# Side-chain swaps in a minibinder against a rice mixed lineage kinase domain-containing protein

The target was a mixed lineage kinase domain-containing protein from Oryza (rice), possibly just one domain of it. Its binding site was a mostly helical surface, with a largely nonpolar middle and charged residues toward both ends.

Target sequence: MADSLGSVKNIAELALKIKQAVETVRQNKQECLQIRKRVVRVSSILSQLEDTVITRNNPAMAAALEELDETLRHAHTLIAACQEKNIVCLFCAATTLSNKLRRVKDDISDQMMEGMFATSVHVTIVLKRIQDDVDYARPPRVPIKGWPLMI

The binder was a 72-residue minibinder made of two helices joined by a loop.

Starting sequence: SYAEERFRRLERRLAGARAMQALHTEQLERIRRDGLASDSDIEDAEEALRMEQRNLARDEAFVERERRKLAA

The predicted pose of the binder on its target:
Amino acid sequence: MADSLGSVKNIAELALKIKQAVETVRQNKQECLQIRKRVVRVSSILSQLEDTVITRNNPAMAAALEELDETLRHAHTLIAACQEKNIVCLFCAATTLSNKLRRVKDDISDQMMEGMFATSVHVTIVLKRIQDDVDYARPPRVPIKGWPLMI
Amino acid sequence: SYAEERFRRLERRLAGARAMQALHTEQLERIRRDGLASDSDIEDAEEALRMEQRNLARDEAFVERERRKLAA
């Protein structure tokens, strides 16, 4: 089972493979281009997260990355099918493949909302770190040995 | 249906994102009121919140478009 850091690296490699595969598609080009657009955005978000410890202690992030990895693997398989000039049952396969590409596109878009949750977790960690730094530097407010604070 | 169930998931995720943004905004305001955080820390937090707001606005527009598709 891959850890969160391994998932980010795997997704980045997979995103690159998808972007390259779209260059040589022979059918369903518009659907493949829409997936490429989303994958480019995924790559941008992942570059923001690669060097953080947030993913090690963040089960929501780890789950989101694992789901994204699974979805992008599915997208890559479908796009690879679009690179082939396989004409056996082309009309049936092309229609079914177009619907599958549309669903994968929608799944990636939905997971960009899960990426929104990952962004929200990042903001939470930034704010907590700032608050912790402030608390560490704050002068003591408690009186020494039982003296009332009011005095 | 798949489309209706997917849309309900999108709405739940959007509602959660709104709640988290509101919490983050309140937290930053408290940090500002304390006056102890450095200017650099405040700028970092503000940049992070701006990114969150842009992503939330994009997702709200997306969910609204999906709602219209279901209503048609």
């Amino acid at each position: 089972m891959a850890d969160s850091l391994g998932s980010v690296k795997n997704i980045a490699e997979l995103a690159l493979k998808i972007k390259q595969a779209v260059e040589t598609v022979r059918q369903n080009k518009q659907e493949c281009l829409q997936i490429r657009k989303r994958v480019v955005r995924v790559s941008s978000i992942l570059s923001q997260l690669e060097d953080t410890v947030i993913t090690r202690n963040n089960p929501a992030m780890a789950a989101a990355l694992e789901e994204l990895d699974e979805t992008l693997r599915h997208a890559h398989t479908l796009i690879a099918a679009c690179q082939e000039k396989n004409i056996v049952c082309l009309f049936c396969a092309a229609t079914t493949l177009s619907n599958k590409l549309r669903r994968v596109k929608d799944d990636i878009s939905d997971q960009m909302m899960e990426g929104m949750f990952a962004t929200s977790v990042h903001v939470t960690i930034v704010l907590k770190r700032i608050q912790d730094d402030v608390d560490y530097a704050r002068p003591p407010r408690v009186p020494i040995k039982g003296w009332p604070l009011m005095i | 249906s798949y489309a209706e169930e997917r849309f309900r998931r999108l709405e739940r995720r959007l509602a959660g994102a709104r709640a988290m943004q509101a919490l983050h905004t309140e937290q930053l305001e408290r940090i500002r009121r304390d006056g102890l955080a450095s200017d650099s820390d405040i700028e970092d937090a503000e940049e992070a919140l701006r990114m969150e707001q842009r992503n939330l606005a994009r997702d709200e527009a997306f969910v609204e478009r999906e709602r219209r598709k279901l209503a048609a």

Every structure and outcome here was computed rather than measured, with binding judged by rating the interfaces of predicted complexes. Each variant was built on the best design so far, called the baseline, and compared with it. All swaps were in the binder, and target residues are marked as such.

## 1. R6H+N55Q

R6, in the binder's first helix, formed a salt bridge with target D110 and also touched target D106. N55, in the second helix, rested against target M116. The R6H+N55Q variant was predicted to bind about as well as the starting design, which stayed the baseline.

H6 hydrogen-bonded to target D110, and Q55 touched target G115 and M116. Elsewhere, some packing shifted, and the polar links from binder Y2 to target D107 and from binder R13 to target E114 disappeared. The tie could have reflected two harmless swaps or two effects that cancelled.

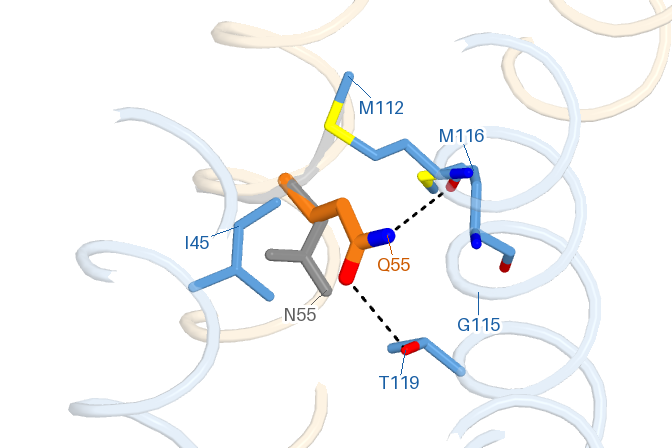
N55Q near target I45, M112, G115, M116 and T119, with the old binder laid onto the new pose, the old side chain gray, the new one orange and target residues blue. The close-ups each come from a single predicted structure, whose polar contacts are dashed; only those that persist from model to model count as bonds in the text.

## 2. D34S+D44E

D34, late in the first helix, made a salt bridge with target R138, while D44 in the second helix had no consistent partner. D34S+D44E was computed to be favorable for binding, and both swaps were carried forward.

S34 only grazed target V134, but E44 lay against target V126 and formed a salt bridge with target R129. Binder M20 also gained target A60 and M61, while binder R6 and L14 lost packing. Glutamate's extra methylene plausibly brought the charge within reach of the arginine, though neither swap was tested alone.

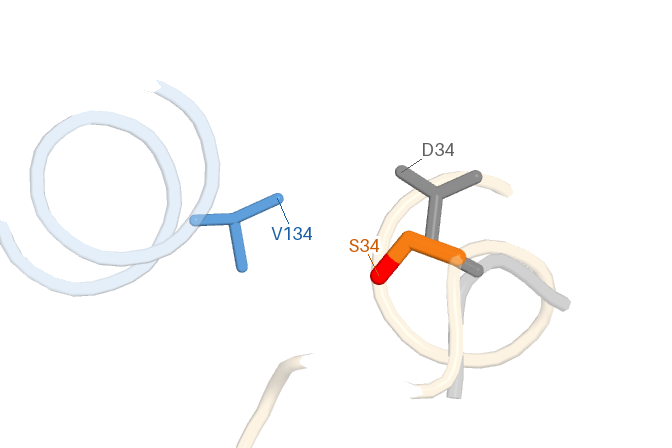
D34S beside target V134, with the old binder laid onto the new pose.

## 3. D59F

D59, in the second helix, sat against target M113. The modeled complex suggested that D59F tightened binding relative to the baseline, so it was kept.

F59 touched the same methionine, and no other contacts changed. The likely gain was in the chemistry of the pairing. A carboxylate pressed against methionine gives up water without finding a polar partner, whereas an aromatic ring suits that greasy, sulfur-containing side chain.

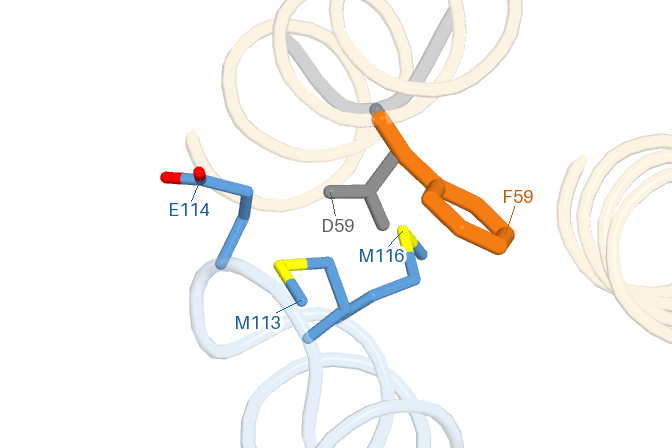
D59F with target M113, E114 and M116.

## 4. R12H+R58N

In the new baseline, binder R12 in the first helix formed a salt bridge with target E67, and binder R58 in the second leaned on target E114. Benchmarked against that design, R12H+R58N ranked lower for predicted binding and was dropped.

H12 had no lasting contact, and the new asparagine only brushed target I45 and Q48. Binder R13, L23 and L49 also lost packing. Removing two positive side chains from beside acidic ones probably hurt, but their shares could not be separated here.

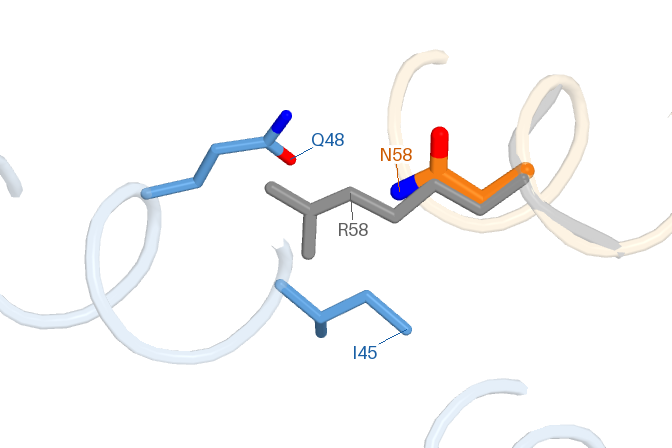
R58N near target I45 and Q48, with the old binder laid onto the new pose.

## 5. R58Y

This swap changed only binder R58, the neighbor of target E114. In the modeled complex, the R58Y variant associated less readily than the baseline and was set aside.

The tyrosine found no regular partner, and binder L49 lost touch with target V123. A flexible, positive side chain apparently suited this spot near a glutamate better than a neutral ring did.

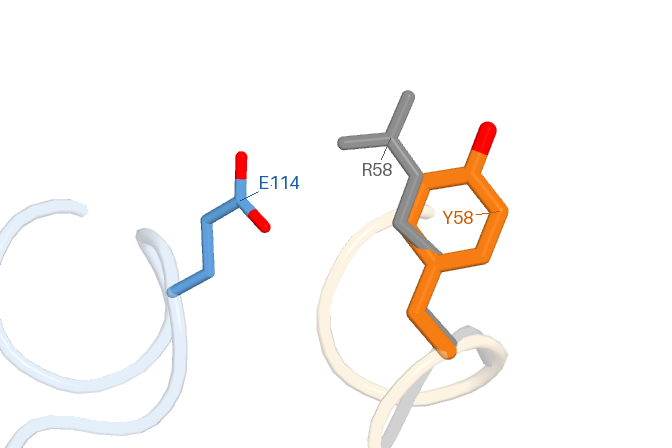
R58Y with target E114.

## 6. Y2E

Y2, at the beginning of the first helix, lay against target R103. The Y2E variant was expected to bind worse, so the baseline stood.

E2 stayed against the arginine and even added a salt bridge. An exposed ion pair at a helix end often earns little, because water competes for both charges. It may have been worth less than the broad face of a tyrosine ring.

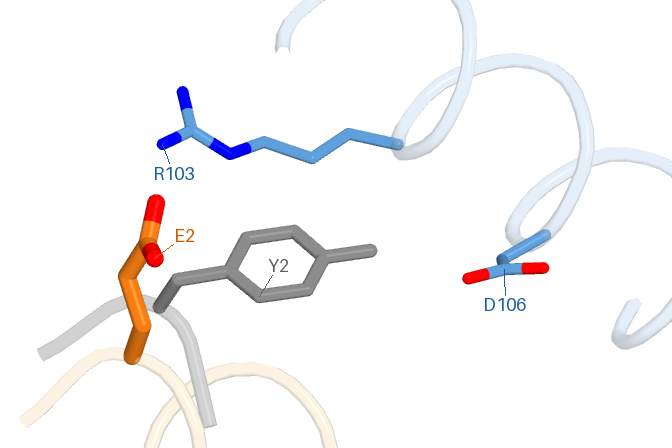
Y2E with target R103 and D106.

## 7. L36W+R58Y

L36, in the binder's loop, touched target V134 and R138, and binder R58 touched target E114. L36W+R58Y was predicted to be unfavorable for binding, and neither swap was kept.

W36 retained leucine's partners and added target A137 and P139, while Y58 only skimmed target E114. Since R58Y had already ranked lower alone, the tryptophan was not necessarily harmful. Its wider footprint just did not rescue the pair.

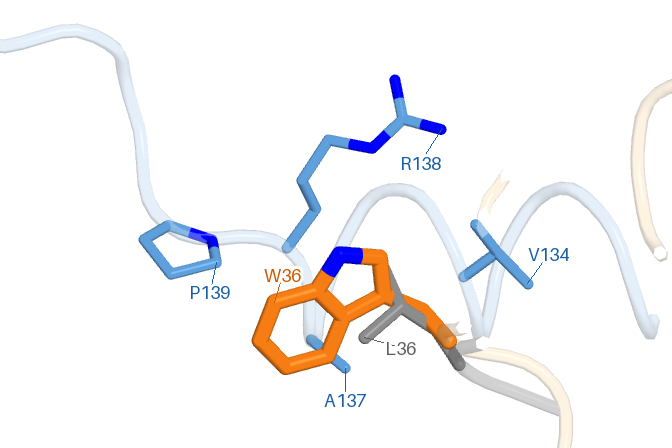
L36W with target V134, A137, R138 and P139.

## 8. F62Y

F62, in the second helix, rested on target M113. The model suggested that F62Y loosened binding relative to the baseline, so phenylalanine stayed.

Y62 touched the same methionine, so the contacts did not explain the drop. One possibility was that the added hydroxyl lost some water without gaining a hydrogen bond.

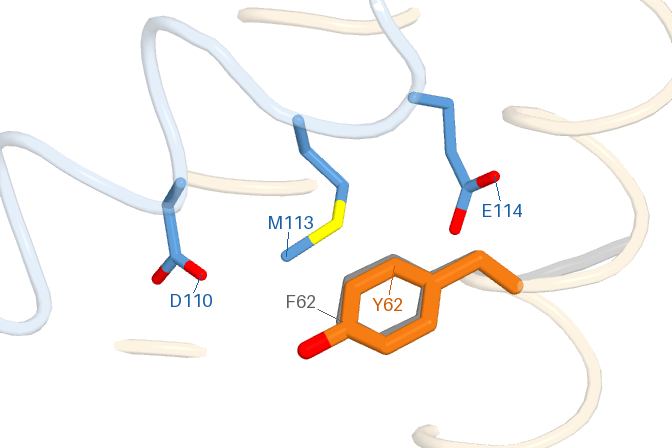
F62Y with target D110, M113 and E114.

## 9. R6H+E52Y

Binder R6 held its salt bridge with target D110. E52, midway along the second helix, touched target M116, T119 and V123 and hydrogen-bonded to target S120. In the computed complex, R6H+E52Y bound less favorably than the baseline and was discarded.

H6 made a hydrogen bond in place of the salt bridge. Y52 touched target M116, T119 and S120 but lacked the hydrogen bond to the serine. Binder A48 and N55 gained contacts as binder A17, L23 and H24 lost some, hinting that the binder had shifted. Either swap could have been responsible.

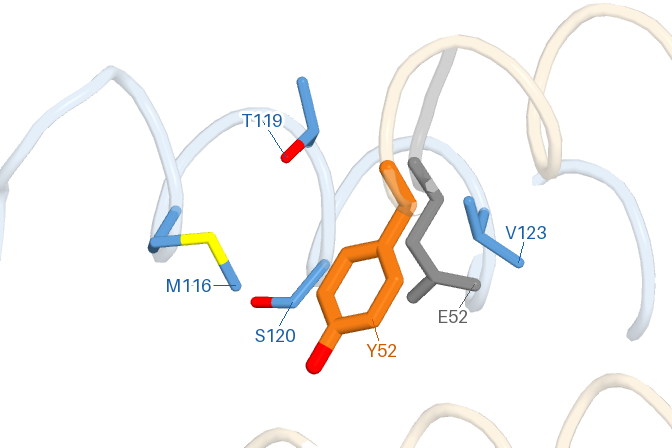
E52Y with target M116, T119, S120 and V123.

## 10. R6H

Here binder R6, the salt-bridge partner of target D110, was swapped alone. Against the baseline, R6H ranked lower for predicted binding and was not retained.

H6 touched and hydrogen-bonded to the aspartate, while binder N55 came away from target M116. Histidine is shorter than arginine and mostly neutral, so it probably made a weaker partner. The tie in variant 1 might have owed something to N55Q or to the different baseline.

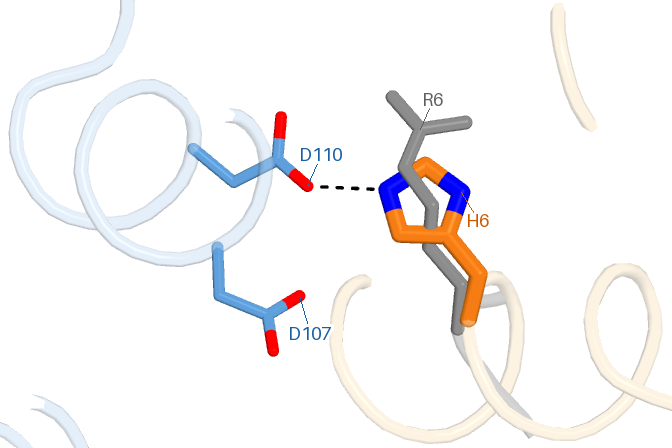
R6H with target D107 and D110.

## 11. Y2R

Arginine replaced binder Y2, whose side chain lay against target R103. The Y2R variant was modeled as associating less readily, which left the baseline unchanged.

R2 still touched target R103, putting two positive charges close together. Repulsion probably contributed, but the opposite charge had also fared worse here, so losing the ring looked like the common cause.

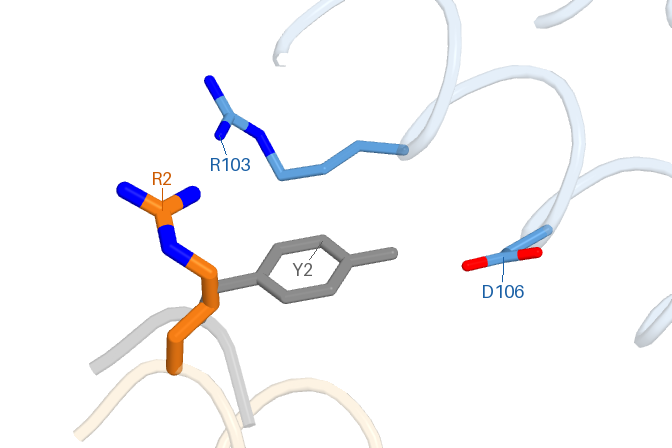
Y2R with target R103 and D106.

## 12. Y2G+R6L

These swaps sat about one helical turn apart, where binder Y2 met target R103 and binder R6 paired with target D110. The Y2G+R6L variant was predicted to bind far worse than the baseline and was dropped.

G2 made no lasting contact, and L6 hardly reached the aspartate, although binder A48 picked up target V123. Removing two neighboring anchors probably loosened this end of the helix, and glycine may also have encouraged fraying. Neither swap was tested alone.

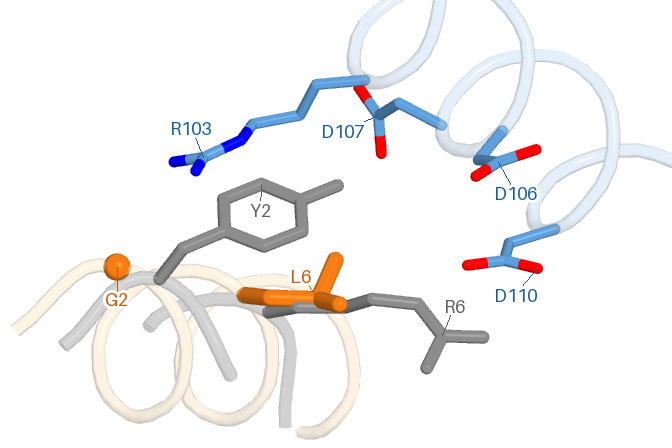
Y2G+R6L with target R103, D106, D107 and D110.

## 13. R12N

Binder R12 formed a salt bridge with target E67. R12N was computed to be unfavorable for binding, so arginine stayed.

N12 did not engage the target, and no other contacts changed. Together with the histidine in variant 4, this suggested that the position needed both reach and positive charge.

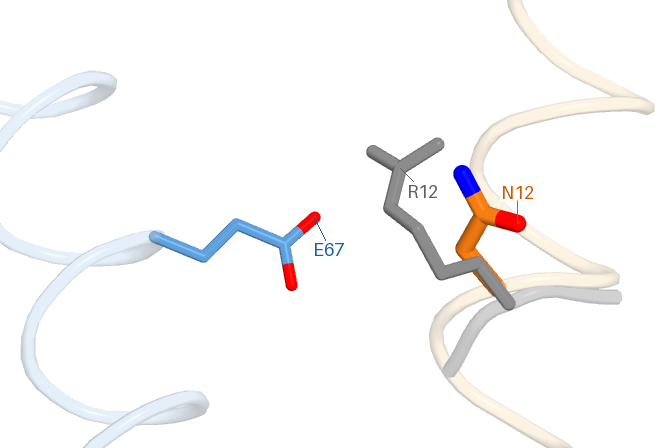
R12N with target E67.

## 14. Y2I

Isoleucine took the place of binder Y2 beside target R103. The modeled complex pointed to looser binding for Y2I than for the baseline, and the swap was left out.

I2 still touched the arginine, and binder A48 gained target V123. With acidic, basic and aliphatic replacements all ranking lower, the likeliest reading was that the arginine favored an aromatic neighbor, perhaps through a cation–π interaction.

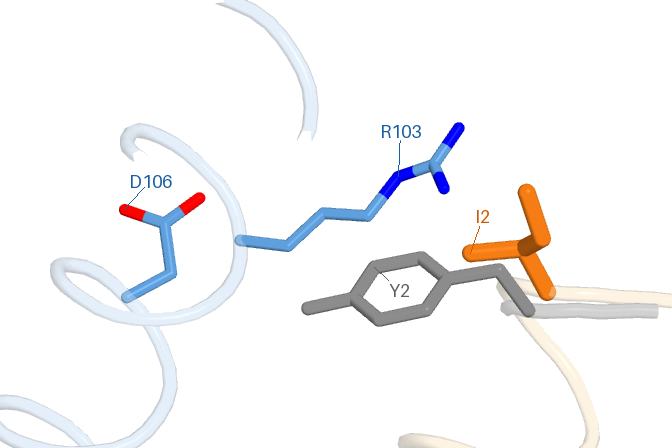
Y2I with target R103 and D106.

## 15. R6Y

Tyrosine replaced binder R6, which had been paired with target D110. In the predicted complex, the R6Y variant bound less favorably than the baseline and was not kept.

Y6 made only glancing contact with the aspartate, and binder L23 lost target N58. Like histidine and leucine, tyrosine failed to reproduce the salt bridge, so charge seemed to matter more than bulk.

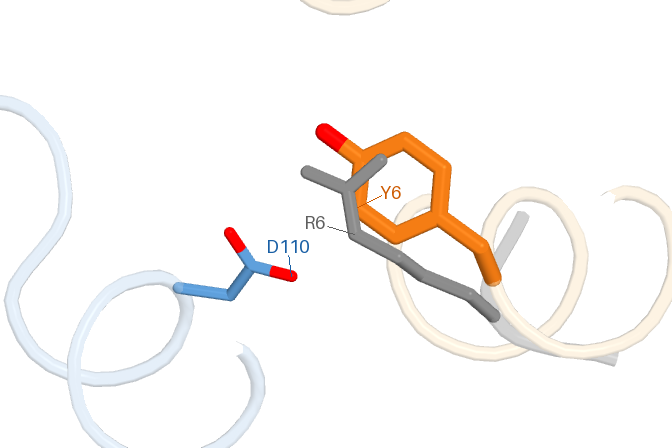
R6Y with target D110.

## 16. E52P

Binder E52 lay among target M116, T119 and V123 and hydrogen-bonded to target S120. Benchmarked against the baseline, E52P ranked lower for computed binding, so glutamate stayed.

P52 kept target T119 and V123 but lost the methionine and the hydrogen bond. Binder L28 and L56 also lost contacts, while binder N55 and F59 gained some. Proline may have distorted the helix, though the missing hydrogen bond was a feature shared with the tyrosine in variant 9.

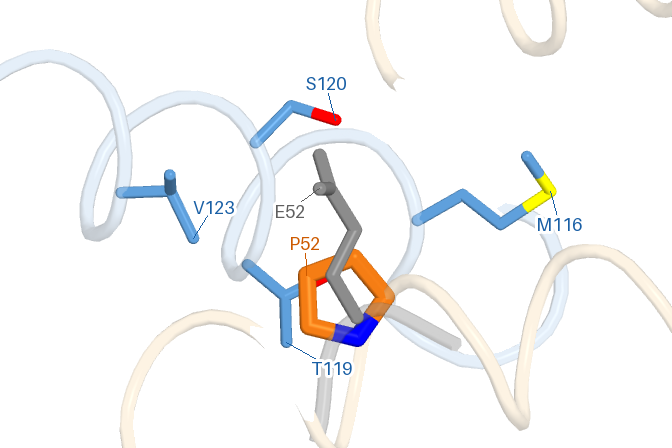
E52P with target M116, T119, S120 and V123.

## 17. Q21V

Q21, midway along the first helix, had no consistent contact with the target. The Q21V variant was predicted to associate far more readily than the baseline and took its place.

V21 only brushed target M116. Binder E52 gained packing against target S120, binder N55 hydrogen-bonded to the backbone of target G115, and binder L49 lost target V123. These small changes did not explain so large a gain. A compact nonpolar side chain may have let the helices settle better against the target.

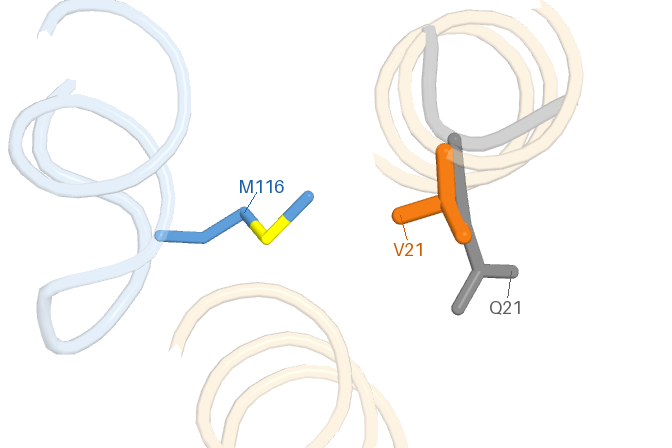
Q21V with target M116.

## The overall best design

The best design carried Q21V+D34S+D44E+D59F. It ranked far above the start for predicted binding, and its interface was modeled with confidence.

Final sequence: SYAEERFRRLERRLAGARAMVALHTEQLERIRRSGLASDSDIEEAEEALRMEQRNLARFEAFVERERRKLAA

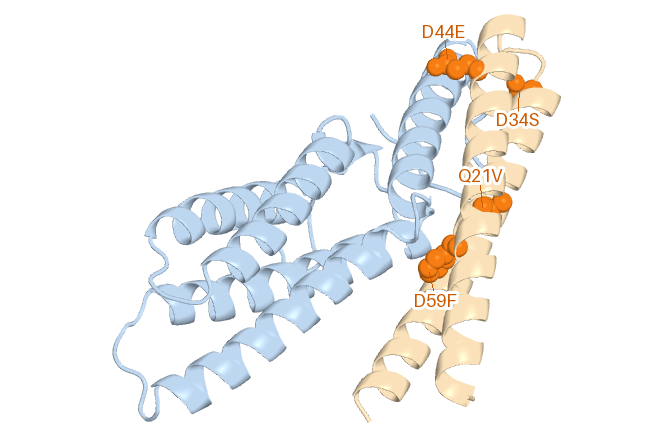
The whole final complex, with the target pale blue, the binder pale orange and the side chains that differ from the start as orange spheres.

## What this target wanted from a binder

In the middle of the site, the predictions favored nonpolar side chains: phenylalanine at binder 59 against target M113, valine at 21 near target M116, and phenylalanine over tyrosine at 62. They also favored glutamate at binder 52, hydrogen-bonded to target S120. Binder M20, H24, Q27, L28 and I31 supplied much of the remaining contact but were never varied.

Around that core, the predictions favored long, complementary charges, with arginines at binder 6 and 12 facing target D110 and E67. Glutamate at binder 44 reached target R129, though it was only tested alongside serine at 34. Tyrosine was preferred at binder 2, against target R103, and arginine at 58, although the latter had no regular contact in the final model.

The predictions argued against neutralizing those arginines, removing the ring at binder 2, leaving an aspartate at 59 or putting proline at 52. Extra contacts, even a new salt bridge, did not by themselves mean better predicted binding.